# Nanobody substitutions against a Bacillaceae thioredoxin reductase

The target was thioredoxin reductase (NADPH) from Bacillaceae, possibly a single domain of it.

Target sequence: MIENIVTVYISDNCAYCDKLIKTLNNWGIVFEQRNVSLNRDYMKELQEVGIYGTPVTYIRSTGQYILGLQINVMKKALAIE

Starting nanobody, numbered sequentially along the chain: DVQLQESGGGSVQAGGSLTLSCTASGLNVRFYNMGWYRQAPGKERELIATIFVGGRTDYKDSVQGRFIITRDNTGDNTKSTVTLQMNRLKPEDTAVYYCNTRHIFTGEETWGQGTRVTVSS

All structures and binding outcomes described here were predicted by computation, and none was measured.

## 1. I104V

Predicted binding with I104V worsened sharply. In the starting design, I104 of the binder's CDR3 rested against target V49 and Y65, and its main chain formed a hydrogen bond with that of Y65. Valine is similarly branched and only one carbon smaller, yet the variant could not be placed reliably on the target. This suggested that the site needed the full reach of isoleucine. The starting design remained the best design so far.

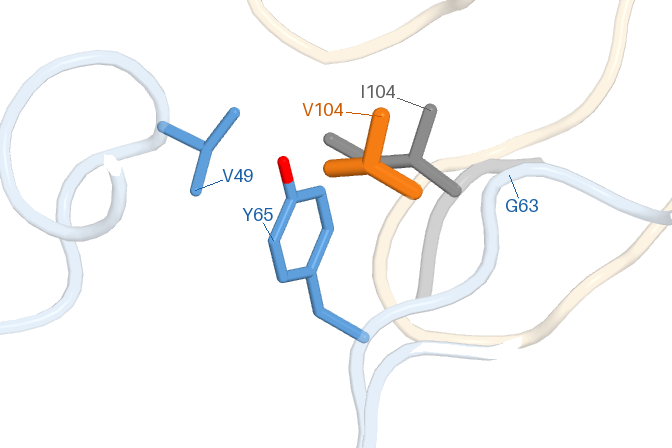
I104V beside target V49, G63 and Y65, with the old side chain gray, the new one orange and target residues blue, as in all close-ups. Each close-up shows one of several predicted models, with close polar atoms joined by dashes; the text follows the consensus of the predictions, so the two can differ.

## 2. F105L and T106P

Modelled binding of the target after F105L and T106P deteriorated greatly. In CDR3, F105 had lain against the hydrophobic target residues I51, Y65 and L67, with a backbone hydrogen bond to Q64, which binder T106 only grazed. No dependable complex emerged. Leucine offers less surface than a phenyl ring, and proline restricts the backbone, so either could have been responsible. Neither was kept.

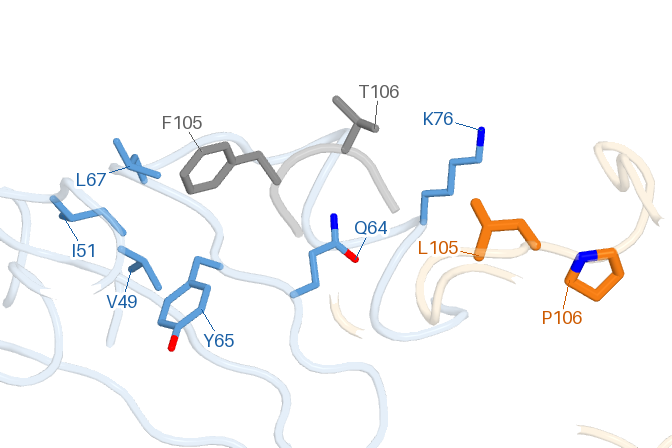
F105L and T106P, overlaid on the earlier design's pose, near target I51, Q64, Y65 and L67.

## 3. R56Y and F105Y

The predicted consequence of R56Y with F105Y was a large loss of binding. R56, in the binder's CDR2, had hydrogen-bonded to target Y58 and leaned against target R60 despite their shared positive charge. Tyrosine there replaced a flexible side chain with a rigid ring, while at binder position 105 it added a hydroxyl to a ring in hydrophobic surroundings. The variant's placement was uncertain and the two effects could not be separated. Both were dropped.

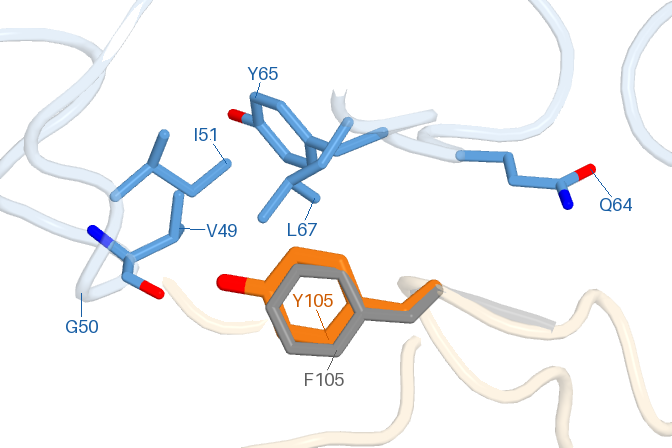
F105Y, overlaid on the earlier design's pose, near target I51, Y65 and L67.

## 4. R56T

The complex with the R56T variant was predicted to bind less tightly than the best design so far. Threonine made no lasting contact with the target, giving up the hydrogen bond to Y58 and the packing against R60. Removing a positive charge near target R60 might have seemed helpful, but arginine's contacts apparently outweighed any repulsion. R56 was retained.

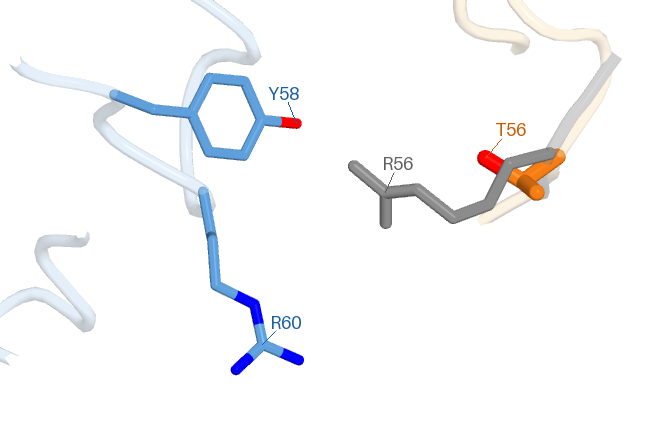
R56T beside target Y58 and R60.

## 5. R102T and F105K

When R102T and F105K were introduced, predicted binding declined steeply. R102, in CDR3, had rested against T62 in a target loop. Threonine shortened that side chain, while lysine put a charge where binder F105 had met target I51, Y65 and L67. No reliable binding mode was found. A charge among hydrophobic groups is usually costly, although this variant did not isolate it. Both were discarded.

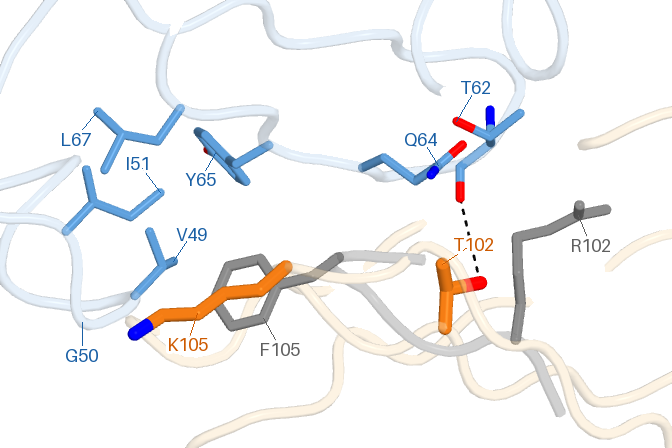
F105K and R102T near target I51, T62, Y65 and L67.

## 6. I104D and G107S

Within the binder's CDR3, I104D and G107S together greatly decreased predicted affinity. Aspartate brought a short, charged side chain to the position that had met target V49 and Y65, whereas G107 had only brushed target Q64. The complex could not be modelled with confidence. Given the result with valine, the loss of isoleucine was the likelier cause, but the pair did not prove it. Neither was carried forward.

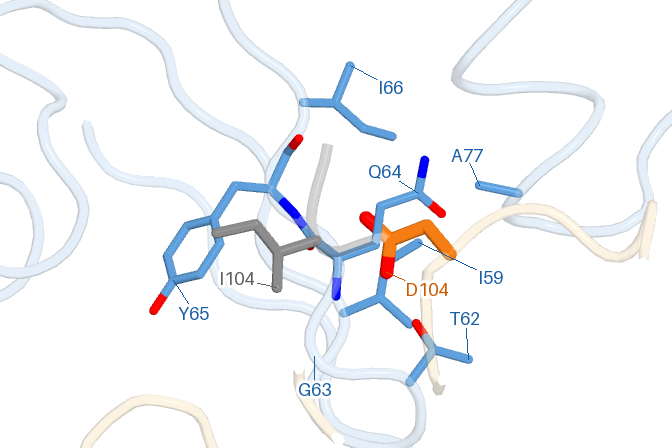
I104D, overlaid on the earlier design's pose, near target G63, Q64 and Y65.

## 7. F52Y and I104F

Predicted binding with F52Y and I104F worsened markedly. F52, in CDR2, had covered target T62 and G63, where a loop runs into a strand. Tyrosine added a hydroxyl to this ring, and phenylalanine at binder position 104 kept the hydrophobic character but changed the size and shape. The variant had no well-defined position on the target, and either substitution might have spoiled a close fit. Both were set aside.

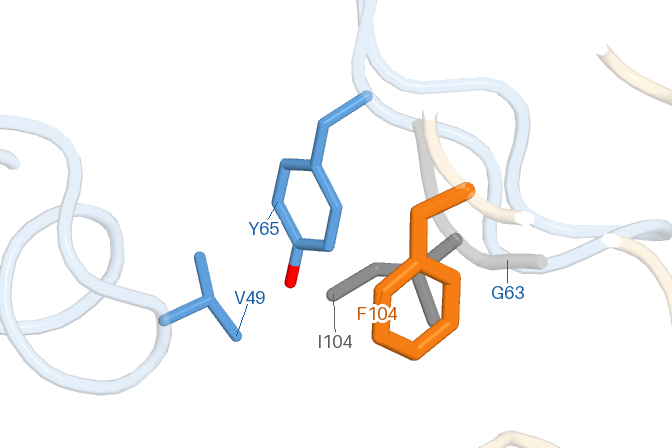
I104F, overlaid on the earlier design's pose, beside target V49, G63 and Y65.

## 8. R56T and G107S

Computed binding of the target after R56T and G107S deteriorated. Serine formed a hydrogen bond with target Q64, which glycine had scarcely reached, but threonine again lost the contacts with target Y58 and R60. The outcome resembled that of R56T alone, so the new bond did not appear to make up for the missing arginine. The pair was not kept.

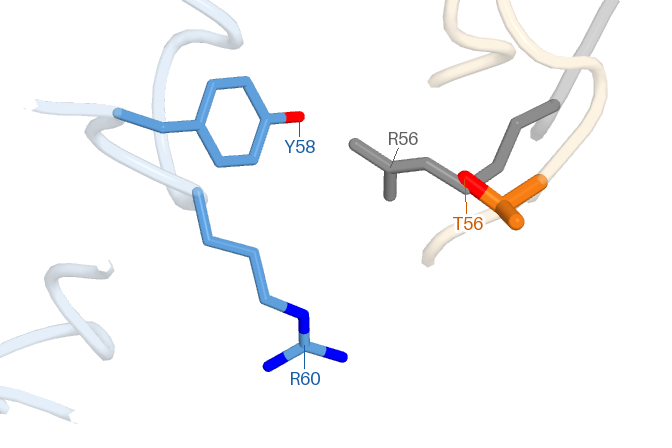
R56T beside target Y58 and R60.

## 9. Y59L and R102K

For Y59L with R102K, the predicted consequence was a large loss of binding. Y59, in the binder's CDR2, had no persistent target contact, while R102 had lain against target T62. Lysine preserved the charge but lacked arginine's flat guanidinium group, and leucine might have disturbed the nanobody's own packing. With no trustworthy complex to inspect, the cause stayed unresolved. Both were dropped.

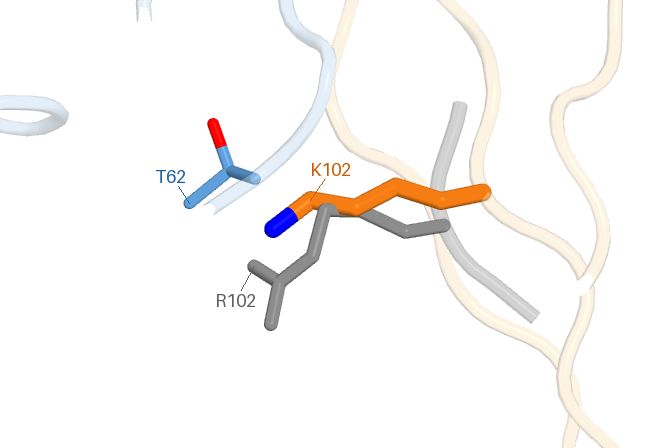
R102K beside target T62.

## 10. F105G

The F105G variant was predicted to bind far less tightly than the best design so far, and it could not be positioned with confidence. Glycine removed the whole side chain that had met target I51, Y65 and L67, and probably loosened CDR3 as well. Made alone, this substitution pointed to the ring as an anchor, consistent with the paired variants carrying leucine, tyrosine or lysine. F105 stayed.

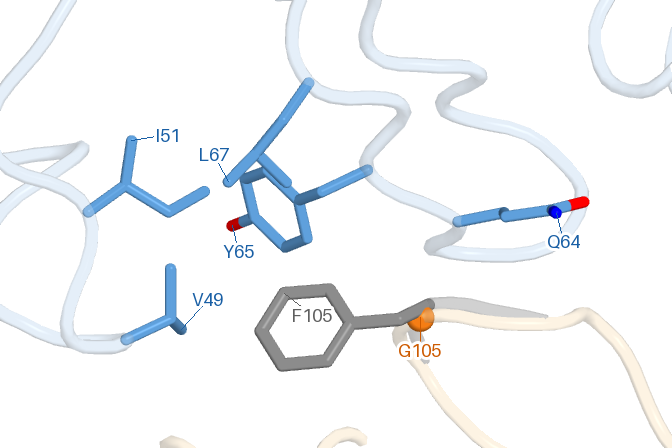
F105G, overlaid on the earlier design's pose, near target I51, Y65 and L67.

## 11. I104T

When I104T was introduced, predicted binding fell sharply and no convincing complex remained. Threonine branches at the same carbon as isoleucine, but it is shorter and carries a hydroxyl, a poor match for target V49 and the ring of Y65. As with valine, branching alone seemed insufficient. Isoleucine was retained.

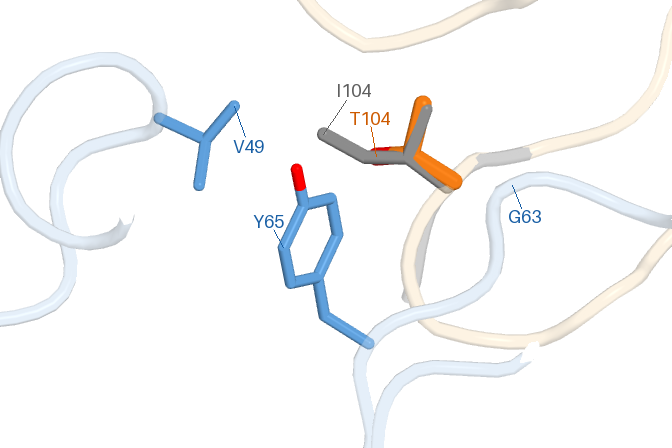
I104T, overlaid on the earlier design's pose, beside target V49, G63 and Y65.

## 12. D58G

Within the binder's CDR2, D58G decreased predicted affinity. The aspartate had made only marginal contact with target R60, and glycine made no steady contact at all. Binder F105 also lost its packing against target L67. The negative charge may have eased the close approach of binder R56 to target R60, or glycine may have made this stretch too flexible. D58 was kept.

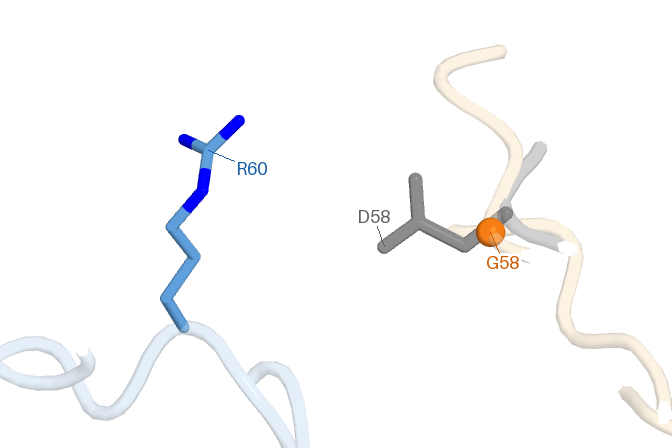
D58G beside target R60.

## 13. V29P

Predicted binding with V29P improved. Neither valine nor proline at this CDR1 position made lasting contact with the target, so the contacts did not explain the gain. Proline limits backbone rotation and may have steadied the loop in a shape suited to binding. This variant became the best design so far.

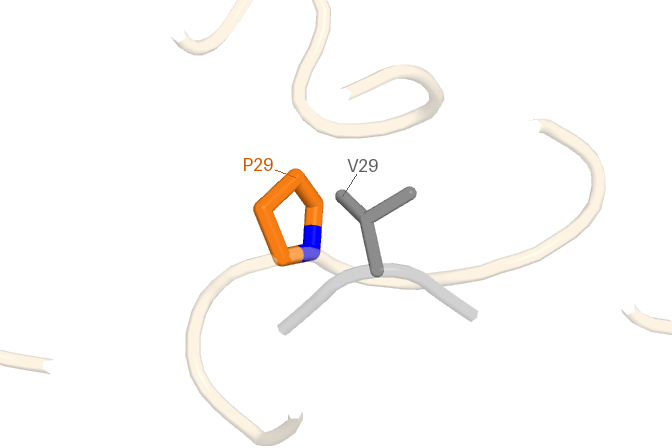
V29P, with no target residue close enough to be drawn.

## 14. F31Y and G54L

Modelled binding of the target after F31Y and G54L, added to the V29P design, improved. In CDR1, tyrosine grazed target V49 just as phenylalanine had. In CDR2, leucine reached E48 and V49 on a target helix, where glycine had made no steady contact. Binder R102 also regained the contact with target T62 seen in the starting design.

Leucine's added nonpolar surface offered a plausible explanation, but neither substitution was tested alone. Both were carried forward with V29P as the best design so far.

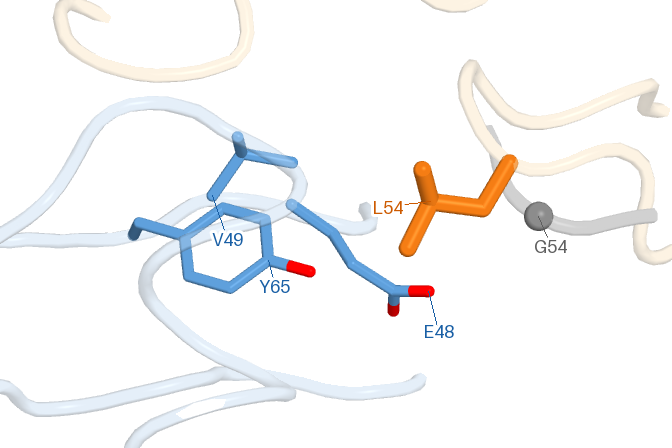
G54L beside target E48, V49 and Y65.

## 15. F52W

The predicted consequence of F52W was a large loss of binding. Tryptophan still covered target T62 and G63, but binder R56 lost a hydrogen bond to the backbone of target R60 that was present in the best design so far. The larger ring may have crowded its neighbors, so that keeping the same partners did not preserve the fit. F52 was retained.

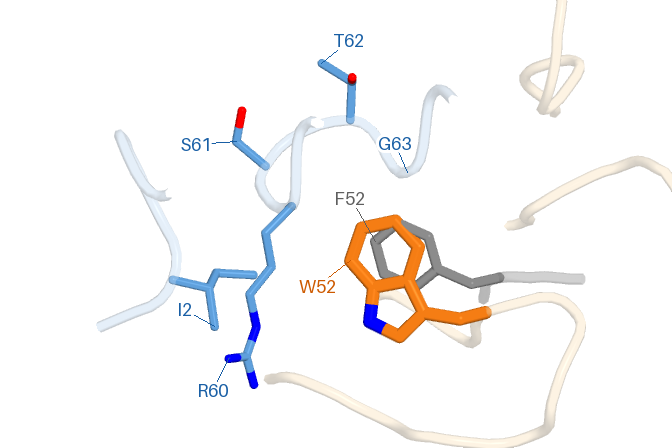
F52W near target R60, S61, T62 and G63.

## 16. Y31I

The Y31I variant was expected to bind far less tightly than the best design so far. The light contact with target V49 disappeared, the binder shifted on the target, and binder D58 lost the salt bridge it had by then formed with target R60. Since phenylalanine and tyrosine had both been accommodated here, an aromatic ring may have supported the binding loops more than its slight contact implied. Y31 stayed.

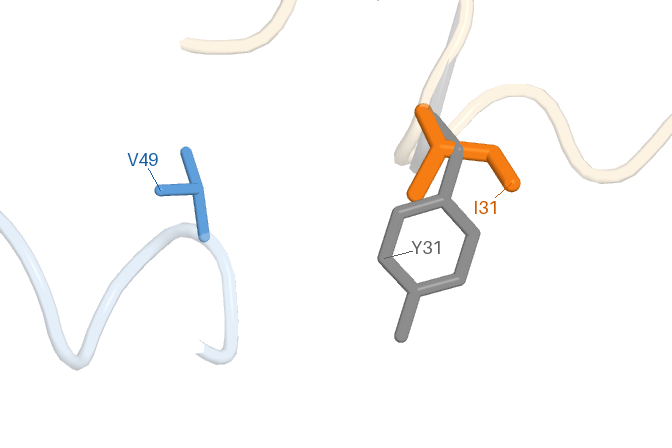
Y31I beside target V49.

## 17. L54R and I104A

When L54R and I104A were introduced, predicted binding declined steeply. Both original side chains had rested against target V49, with L54 also meeting E48 and I104 meeting Y65. Arginine could in principle pair with target E48, but no reliable complex was obtained. Because smaller residues at binder position 104 had already been costly on their own, the result said little about arginine at 54. Neither was kept.

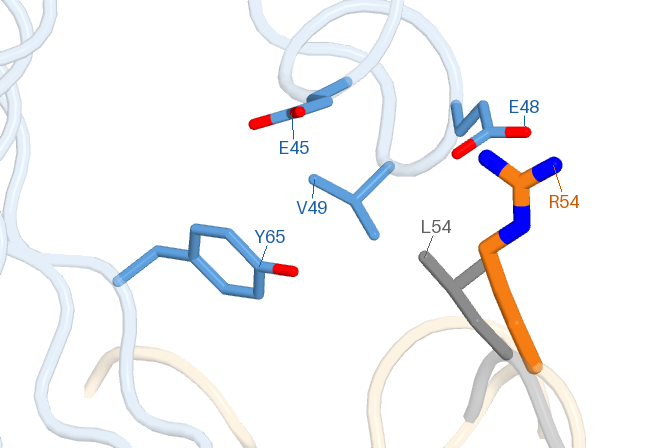
L54R, overlaid on the earlier design's pose, near target E45, E48, V49 and Y65.

## 18. R56Y

Within the binder, R56Y greatly decreased predicted affinity. Tyrosine made no stable target contact, forfeiting the hydrogen bonds to Y58 and the R60 backbone as well as the packing against R60. Binder F52 also lost contact with target T62. With both a small and a bulky replacement faring poorly, the site appeared to need arginine's long, flexible chain and hydrogen-bond donors. The substitution was dropped.

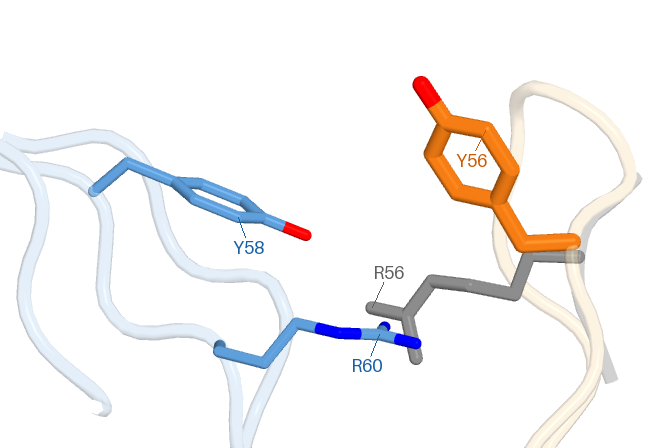
R56Y beside target Y58 and R60.

## 19. I104R

Predicted binding with I104R worsened severely, leaving no dependable model of the complex. Arginine placed a long, charged side chain where isoleucine had fitted against target V49 and Y65. Taken with the other replacements here, this suggested a requirement for both nonpolar character and a particular shape. I104 was retained.

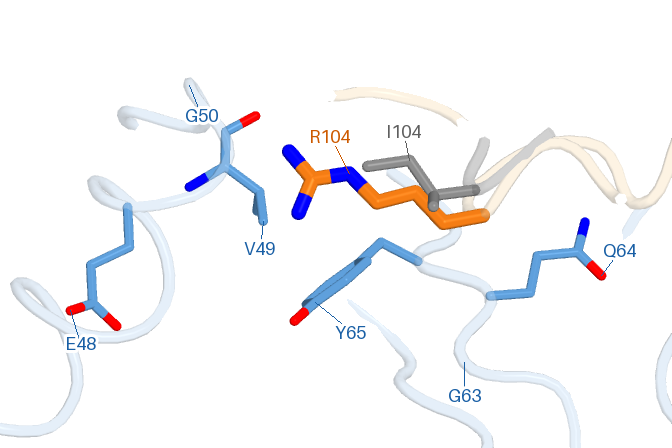
I104R, overlaid on the earlier design's pose, near target E48, V49 and Y65.

## The final design and what the target favored

The best design overall came from variant 14 and carried V29P, F31Y and G54L. Its interface was modelled with confidence, and it was predicted to bind far better than the starting nanobody.

Final sequence: DVQLQESGGGSVQAGGSLTLSCTASGLNPRYYNMGWYRQAPGKERELIATIFVLGRTDYKDSVQGRFIITRDNTGDNTKSTVTLQMNRLKPEDTAVYYCNTRHIFTGEETWGQGTRVTVSS

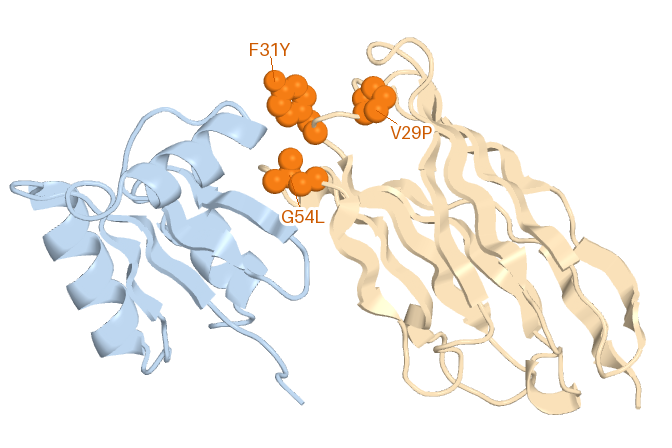
The final complex, with the target pale blue, the binder pale orange and the side chains that differ from the start as orange spheres.

The predictions favored a closely fitted hydrophobic anchor in CDR3: isoleucine at 104 against target V49 and Y65, and phenylalanine at 105 against target I51, Y65 and L67, supported by backbone hydrogen bonds to the target strand at Q64 and Y65. Leucine at binder position 54 extended the packing to the target helix, although its gain came jointly with F31Y.

Around the target's R60 loop, they favored binder R56 for hydrogen bonding, D58 for a salt bridge and F52 to cover target T62 and G63. Binder R102 also met T62 but was never varied alone, and binder N33, which hydrogen-bonded to the backbone of target T62 and G63, was not varied at all. Proline at 29 and an aromatic ring at 31 seemed to help indirectly.

The predictions argued against shrinking or charging the CDR3 anchor, enlarging binder F52, removing D58, or replacing R56 merely because a like charge lay nearby. The modelled gains came from the edge of the interface and beyond it, with the central contacts left intact.